# Substitutions in an antibody Fv directed at a Gracilimonas response regulator

## The starting complex

The starting design was an antibody Fv set against a largely helical surface of a response regulator transcription factor from Gracilimonas sp., possibly a single domain of that protein. All structures and binding outcomes described here were computed, not measured.

Target sequence: MDLDKLKTLSGREIEVLKLVAAMKTSAEIAESLLLTPKTVENHRGCIAKKLDLKGNNSVLRYAVKYRTEIKNFTIRPK

Starting design: VH: QVQLVESGGGVVQPGRSLRLSCAASGFTSSNSDSHWVRQAPGKGLEWVAVMIQVTGFEDYVDSVKGRFTISRDNSKNTLYLQMNRLRAEDTAVYYCARYQRVTRWIGGRPQPPYMAVWGQGTTVTVSS VL: DIQMTQSPSSLSASVGDRVTITCRASQGIDEELGWYQQKPGKAPKRLIYAADKLQSGVPSRFSGSGSGTEFTLTISSVQPEDFVTYYCLQYYDSASTFGGGTKVEIK

Co-folded model of the target and the binder:
């Protein structure tokens, strides 16, 4: 897991990644974050690009692999 | 009746601290994002901070990062904003705002966010 | 940080006029934009969410349009109570951003 790449994620991207790690669908994430499912899918695409992930369901596979680390990951205010 | 009431505002010198409170009552659900928004005298609205209910994630406007901390006491249904190292430019009316989640998906369509309630605001003045 | 550029900063209109207010985002925000009204001395009130959805209880003379980076609030026939200030807000990112506001004044 590349912590330097994780630090490039936006706040929404961190929220989406955490909820994917909690096994939520894009529709469930959209409901939780008060966004549209289209916007959640766009955030998932941005996560994949920033983390340099490839292939089908790459964000889901990554989130499952590092579930514990993602649950505890925090961006602290400066 | 659904209500948010801010308190804790006042007049303080630069460099000092204040803690704002936002007490919630009458809400049918507590599972929604909580926000602080401020408005300097004669100026526009500025979003300050959010706490995302489902994950506990916090975010802040750049000008307050490292100085302000949002927090929540669910047992008291109260949101807080701890404001440290206050500056003159922090002078504003501070509002809390909270969405009340209304419904779920209907027919596969997302339901819109609902920012149901804003408080009346509490005034913070930072001056020598 | 997503910047919202709202225009005009003020405008003058007569009762019955059509009023149009614009917001531009510094990046694509899909439809994750709201429009707010604020009367003097009061907390803001949401008129429009998801760019074009009318909030319950808001008069139908208010409408919103746009997606991506450019958004418009329209008041089809301005009423006396509408001569107040309006703001857009993006909530695409967790760090939300208001536009600078538009004061609608009576001519």
């Amino acid at each position: 897991m590349d912590l330097d790449k994780l630090k490039t994620l936006s706040g929404r991207e961190i929220e989406v990644l955490k909820l994917v790690a909690a096994m939520k669908t894009s529709a469930e994430i959209a409901e939780s974050l008060l966004l549209t499912p289209k916007t959640v899918e766009n955030h998932r695409g941005c996560i994949a690009k920033k983390l340099d992930l490839k292939g089908n369901n790459s964000v889901l596979r990554y989130a499952v692999k590092y579930r514990t680390e993602i649950k505890n990951f925090t961006i602290r205010p400066k | 009746q659904v209500q948010l009431v801010e308190s804790g505002g006042g007049v303080v010198q630069p460099g000092r601290s204040l803690r704002l409170s936002c007490a919630a009552s009458g809400f049918t659900s507590s599972n929604s994002d909580s926000h602080w928004v401020r408005q300097a005298p004669g100026k526009g609205l500025e979003w300050v901070a959010v706490m995302i209910q489902v994950t506990g994630f916090e975010d802040y406007v750049d000008s307050v990062k490292g100085r302000f901390t949002i927090s929540r006491d669910n047992s008291k249904n109260t949101l807080y904003l701890q404001m440290n190292r206050l500056r003159a430019e922090d002078t504003a009316v501070y509002y809390c705002a909270r969405y009340q989640r209304v419904t779920r998906w209907i027919g596969g369509r997302p339901q819109p966010p609902y920012m149901a309630v804003w408080g009346q605001g509490t005034t913070v003045t930072v001056s020598s | 940080d997503i910047q919202m550029t709202q225009s005009p900063s003020s405008l003058s209109a007569s009762v019955g006029d059509r009023v149009t207010i614009t917001c531009r985002a510094s990046q694509g925000i899909d439809e994750e934009l709201g429009w707010y009204q604020q009367k003097p001395g009061k907390a803001p009130k949401r008129l429009i969410y998801a760019a074009d959805k009318l909030q319950s209880g808001v008069p139908s003379r208010f409408s919103g349009s746009g997606s991506g980076t450019e958004f418009t609030l329209t008041i089809s026939s301005v009423q006396p109570e509408d001569f107040v200030t309006y703001y857009c807000l993006q909530y695409y990112d967790s760090a939300s951003t208001f536009g600078g506001g538009t004061k609608v004044e009576i001519k």

Residues are numbered sequentially along each chain, without an antibody numbering scheme. Heavy-chain CDR-H2 lay over target Gly11, Ile14, Glu15, Leu19 and Ser32, while CDR-H3 reached target Glu31 and Leu34. Light-chain CDR-L1 met the target between Leu35 and Asn42, and CDR-L3 extended from target Gly11 and Arg12 to Thr39 and His43. Each design was built on, and compared with, the incumbent, the best design up to that point.

## The light-chain loops and their surroundings

With light-chain Y91W, predicted affinity held about steady. Tryptophan kept the hydrogen bond from this CDR-L3 position's backbone to target Arg12 but lost the tyrosine's packing against target Leu35, suggesting that this packing was dispensable. The starting design remained the incumbent.

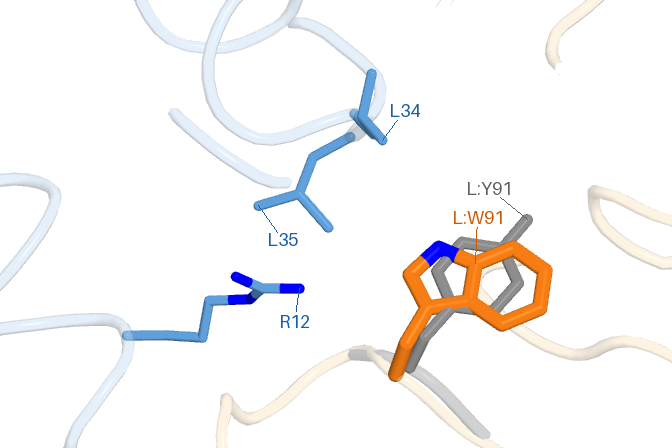
Light-chain Y91W beside target Arg12, Leu34 and Leu35, with the old side chain in gray, the new one in orange and target residues in blue. Only one of the repeated predictions is pictured each time, with dashes for its possible hydrogen bonds; the text counts only contacts that most of the models share.

Introducing heavy-chain V54Q and light-chain D30A lowered predicted binding. In CDR-H2, Gln54 hydrogen-bonded to target Ser32, where valine had packed, and neighbouring residues lost contacts with target Ile14, Glu15 and Leu19. In CDR-L1, the small Ala30 only grazed target Thr39 and Asn42, to which aspartate had hydrogen-bonded. Either substitution could have been responsible, and neither was kept.

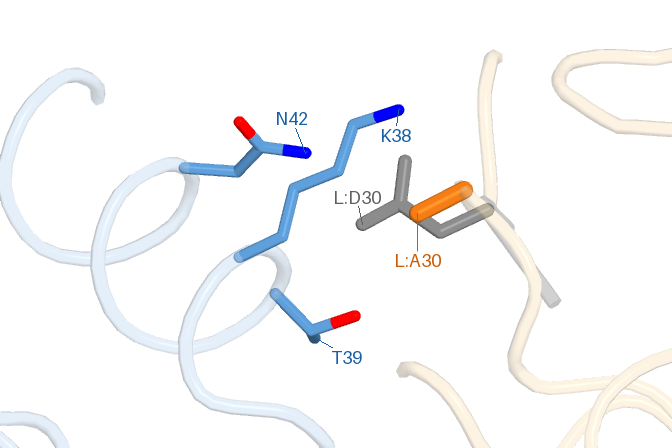
Light-chain D30A with target Lys38, Thr39 and Asn42.

Under light-chain D93Y, the modelled interaction was strongly disfavoured. Asp93 of CDR-L3 had packed against target Arg12 and hydrogen-bonded to its backbone. The tyrosine variant could not be placed reliably on the target, so crowding by the ring was only a possible explanation. It was discarded.

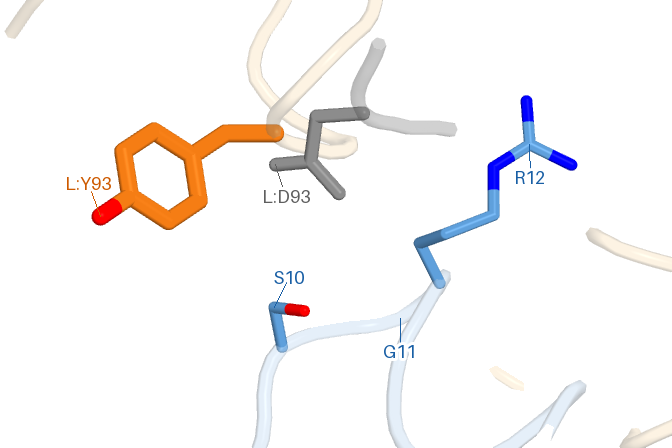
Light-chain D93Y with target Ser10, Gly11 and Arg12.

Light-chain Y92L was flagged for a large predicted loss of affinity. Tyr92 had rested on target Thr39 and His43, with its backbone hydrogen-bonded to target Arg12 and His43. Leucine yielded no dependable model of the complex and was dropped. A shorter, branched side chain may have been unable to replace the flat ring.

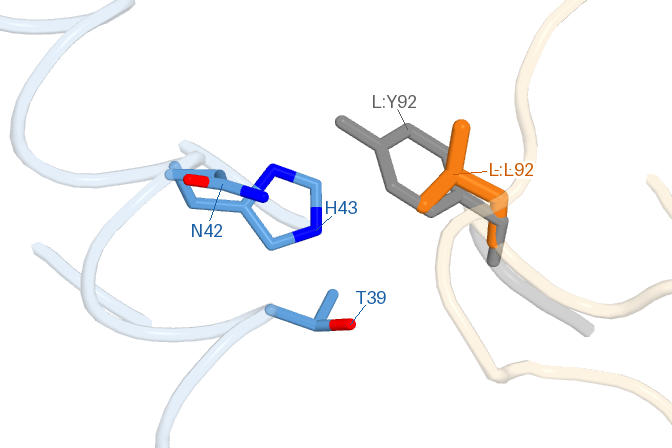
Light-chain Y92L with target Thr39, Asn42 and His43.

When heavy-chain P110K and light-chain E32R were combined, predicted affinity fell. Position 110 of CDR-H3 made no stable contact as either residue. Light-chain Glu32 had hydrogen-bonded to target Thr36 and Thr39, whereas arginine only packed against target Leu35, and light-chain Tyr91 also lost its contacts. A carboxylate accepts hydrogen bonds that arginine cannot, which plausibly explained the loss, although E32R was not tested alone. The incumbent stood.

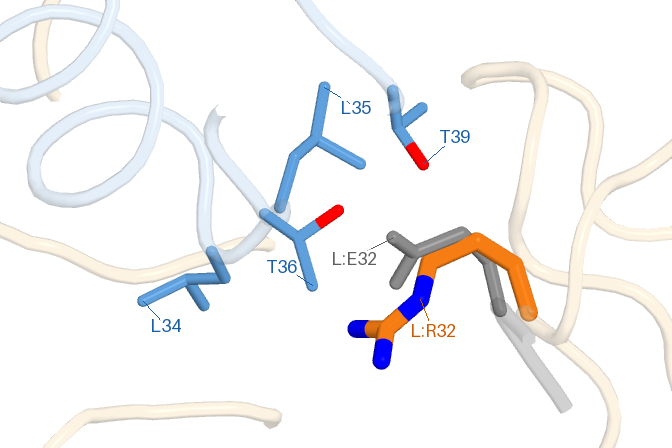
Light-chain E32R with target Leu34, Leu35, Thr36 and Thr39.

## The surface around target Gly11 and Glu31

With heavy-chain N31K, predicted affinity rose. Asn31 of CDR-H1 had made no lasting contact, but lysine formed a salt bridge with target Glu31 and packed against target Ser32. Its length and positive charge apparently let it reach an acidic group that asparagine could not. This design became the incumbent.

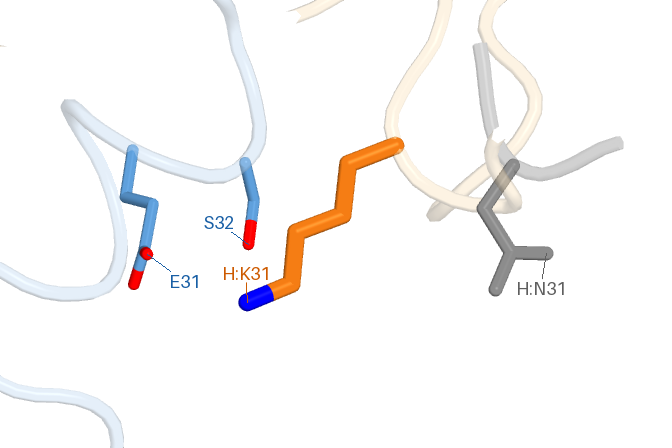
Heavy-chain N31K with target Glu31 and Ser32.

Introducing heavy-chain D59Y with light-chain Y92L lowered predicted binding sharply. Asp59 of CDR-H2 had only brushed target Pro77, whereas tyrosine packed against and hydrogen-bonded to target Gly11 and Glu15. Light-chain Leu92 kept its backbone bond to target Arg12 but lost its hold on target Thr39 and His43. Given its earlier result alone, Y92L was the likelier cause, leaving the value of D59Y unknown. Both were set aside.

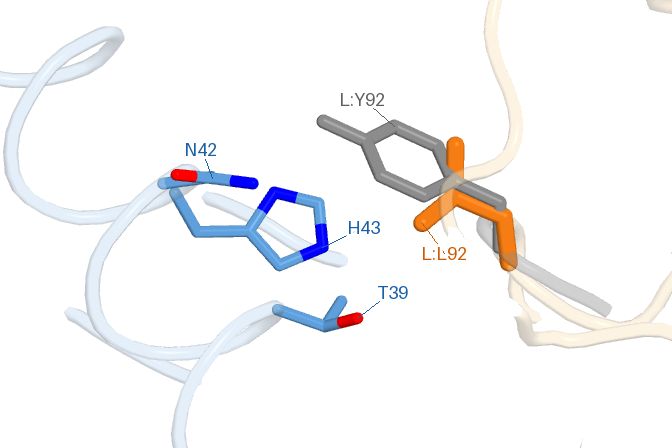
Light-chain Y92L with target Thr39, Asn42 and His43.

Under heavy-chain F57Y and light-chain S94W, the modelled interaction was heavily disfavoured. Phe57 of CDR-H2 had covered target Gly11, Ile14 and Glu15, and Ser94 of CDR-L3 had also sat against that glycine. Both substitutions added bulk there, but without a trustworthy model of the complex a clash remained conjecture. Neither was retained.

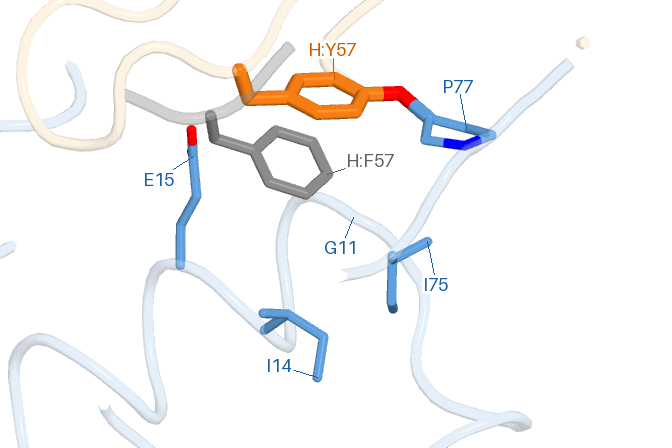
Heavy-chain F57Y with target Gly11, Ile14, Glu15, Ile75 and Pro77.

Heavy-chain P112K was flagged for a predicted gain in affinity. Pro112 of CDR-H3 had no persistent contact, while lysine packed against target Glu31 and formed a salt bridge with it. Heavy-chain Thr55 also gained contact with target Lys18, and heavy-chain Phe57 with target Thr74 and Ile75. Charge pairing probably helped, though removing proline may also have relaxed the loop. The new incumbent carried both N31K and P112K.

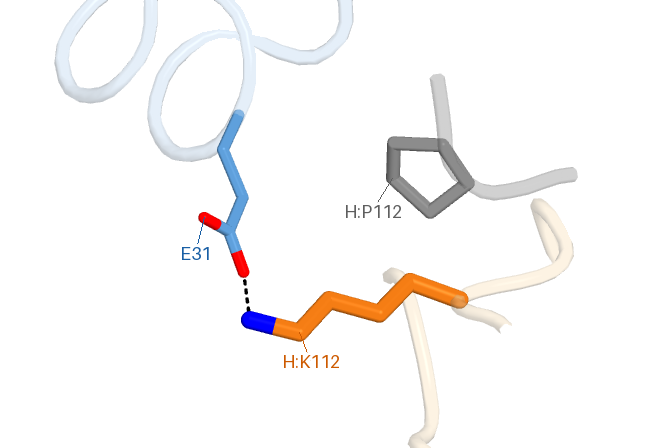
Heavy-chain P112K with target Glu31.

When heavy-chain K31L and light-chain S94A were put in, predicted affinity fell steeply. The uncharged Leu31 lost the lysine's salt bridge to target Glu31 and its packing on target Ser32. Ala94 no longer packed on target Gly11, and heavy-chain Phe57 lost contact with target Thr74 to Arg76. The result agreed with a useful role for the lysine, although S94A may have contributed. The pair was rejected.

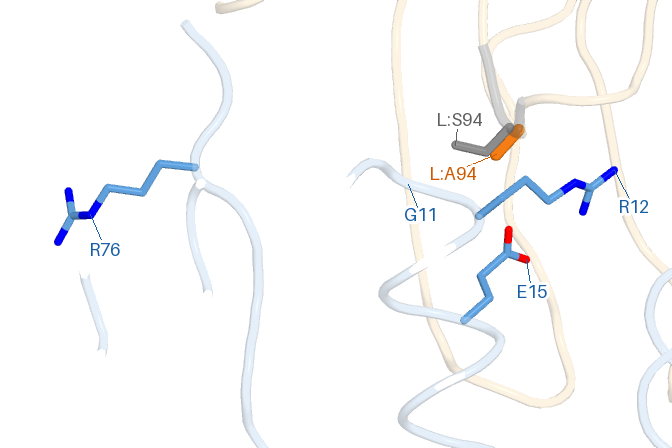
Light-chain S94A with target Gly11, Arg12, Glu15 and Arg76.

With heavy-chain Y99M and light-chain S94N, predicted affinity declined. Local contacts did not explain this: Met99 of CDR-H3 skimmed target Leu34 as tyrosine had, and Asn94 still packed on target Gly11. Heavy-chain Lys31, however, lost its contacts with target Glu31 and Ser32, hinting at an indirect effect. The incumbent was unchanged.

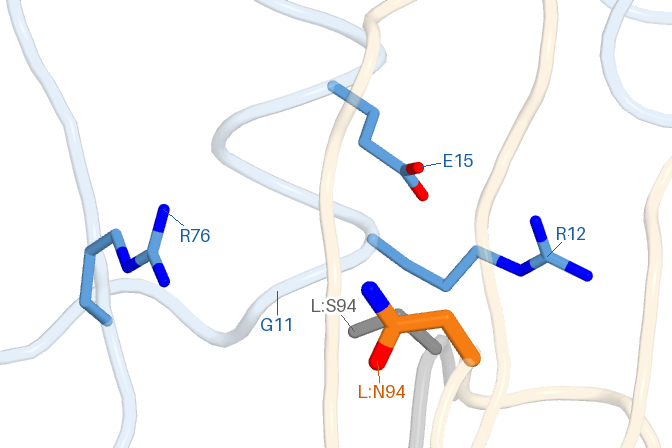
Light-chain S94N with target Gly11, Arg12, Glu15 and Arg76.

## The surface from target Leu34 to His43

Introducing heavy-chain D33S and light-chain D30V raised predicted binding. In CDR-H1, Ser33 made less contact with target Leu34 than aspartate had. Val30 exchanged the aspartate's hydrogen bonds for packing across target Lys38, Thr39 and Asn42, and light-chain Tyr92 gained packing and a hydrogen bond with that asparagine. Valine may have covered this patch as the smaller alanine could not, while D33S removed a charge beside a hydrophobic residue. Their contributions could not be separated, and both entered the incumbent.

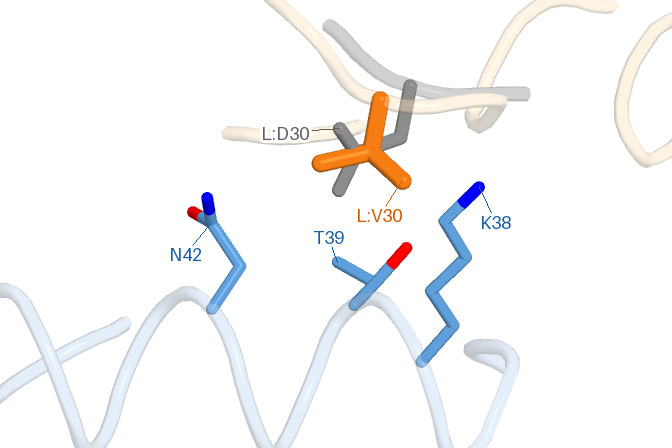
Light-chain D30V with target Lys38, Thr39 and Asn42.

Under heavy-chain Y99F and light-chain D93N, the modelled interaction was essentially unaffected. Phe99, like tyrosine, lay at the fringe of target Leu34. Asn93 lost the hydrogen bond from its own backbone to target Arg12 and remained only loosely near target Ser10 and Arg12. Taken with D93Y, this suggested that size mattered more than charge at light-chain position 93. The incumbent was retained.

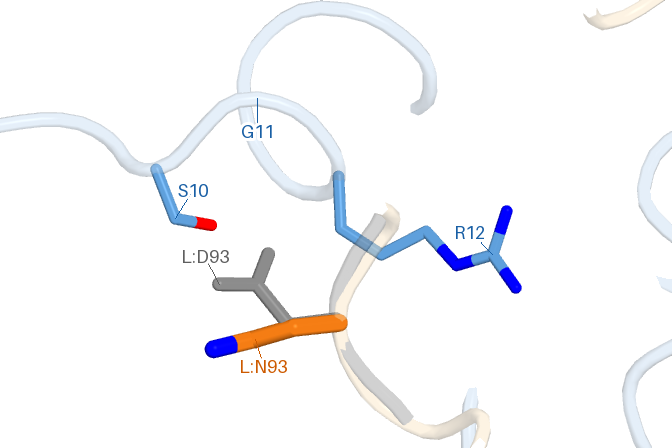
Light-chain D93N with target Ser10, Gly11 and Arg12.

Heavy-chain S33G with light-chain Y92E was flagged for a large predicted loss. Gly33 gave up the serine's slight contact with target Leu34. Glu92 preserved the backbone hydrogen bonds but lost the tyrosine's side-chain contacts with target Thr39, Asn42 and His43. Heavy-chain Arg101 also displaced heavy-chain Lys31 as a salt-bridge partner of target Glu31. Loss of the ring was the leading explanation, though not an isolated one, and the design was discarded.

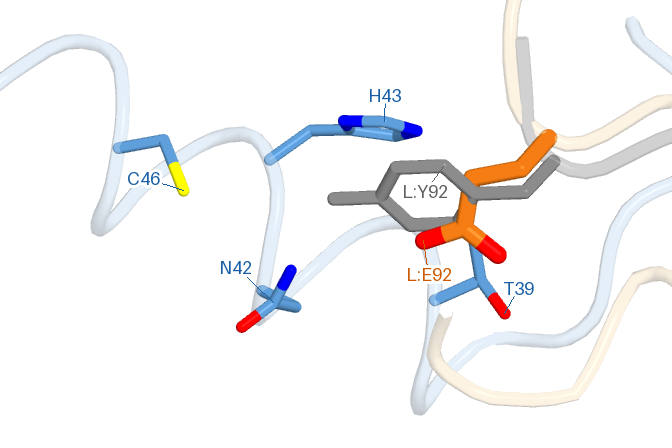
Light-chain Y92E with target Thr39, Asn42, His43 and Cys46.

When light-chain Y92Q was put in alone, predicted affinity dropped markedly. Glutamine kept the backbone bonds to target Arg12 and His43 and still packed on target Thr39, but lost the side-chain contacts with target Asn42 and His43. Light-chain Tyr91 also left target Leu35. Since hydrophobic, acidic and neutral polar replacements had all fared poorly, the position appeared to need tyrosine's broad ring, and perhaps its hydroxyl. The incumbent stood.

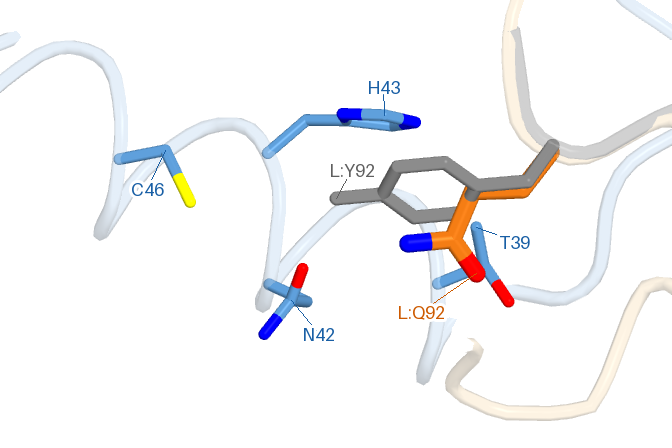
Light-chain Y92Q with target Thr39, Asn42, His43 and Cys46.

## The interface as a whole

The best design carried heavy-chain N31K, D33S and P112K together with light-chain D30V. It was predicted to bind far better than the starting design, and its interface was modelled with confidence.

Final design: VH: QVQLVESGGGVVQPGRSLRLSCAASGFTSSKSSSHWVRQAPGKGLEWVAVMIQVTGFEDYVDSVKGRFTISRDNSKNTLYLQMNRLRAEDTAVYYCARYQRVTRWIGGRPQKPYMAVWGQGTTVTVSS VL: DIQMTQSPSSLSASVGDRVTITCRASQGIVEELGWYQQKPGKAPKRLIYAADKLQSGVPSRFSGSGSGTEFTLTISSVQPEDFVTYYCLQYYDSASTFGGGTKVEIK

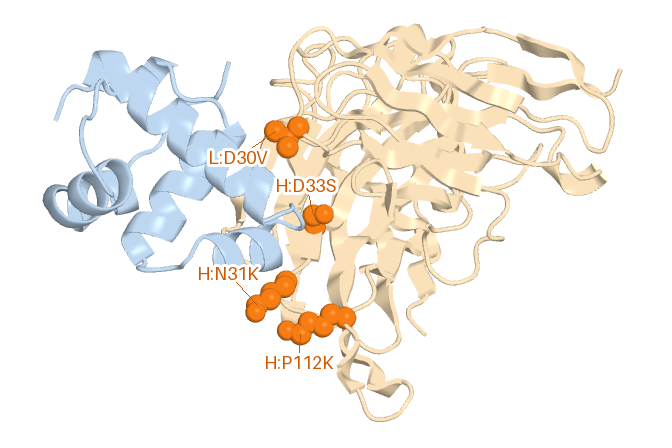
The final complex, with the target in pale blue, the binder in pale orange and side chains that differ from the start as orange spheres.

The predictions favoured positive side chains within reach of target Glu31, with lysines at heavy-chain positions 31 and 112 each helping when introduced alone. They also strongly favoured tyrosine at light-chain position 92, lying across target Thr39, Asn42 and His43.

On evidence from paired substitutions, they favoured an acidic hydrogen-bond acceptor at light-chain position 32 for target Thr36 and Thr39, and valine at light-chain position 30 together with serine at heavy-chain position 33. Heavy-chain Val54, Thr55 and Phe57 supplied further packing, and heavy-chain Arg101 and Tyr114 flanked target Leu34. Conservative aromatic exchanges appeared tolerable at light-chain position 91 and heavy-chain position 99.

The predictions argued against replacing light-chain Tyr92 with a non-aromatic residue or placing a bulky ring at light-chain position 93. More tentatively, they argued against reversing the charge of light-chain Glu32, removing that of heavy-chain Lys31, or altering light-chain Ser94 and heavy-chain Phe57 where they meet target Gly11.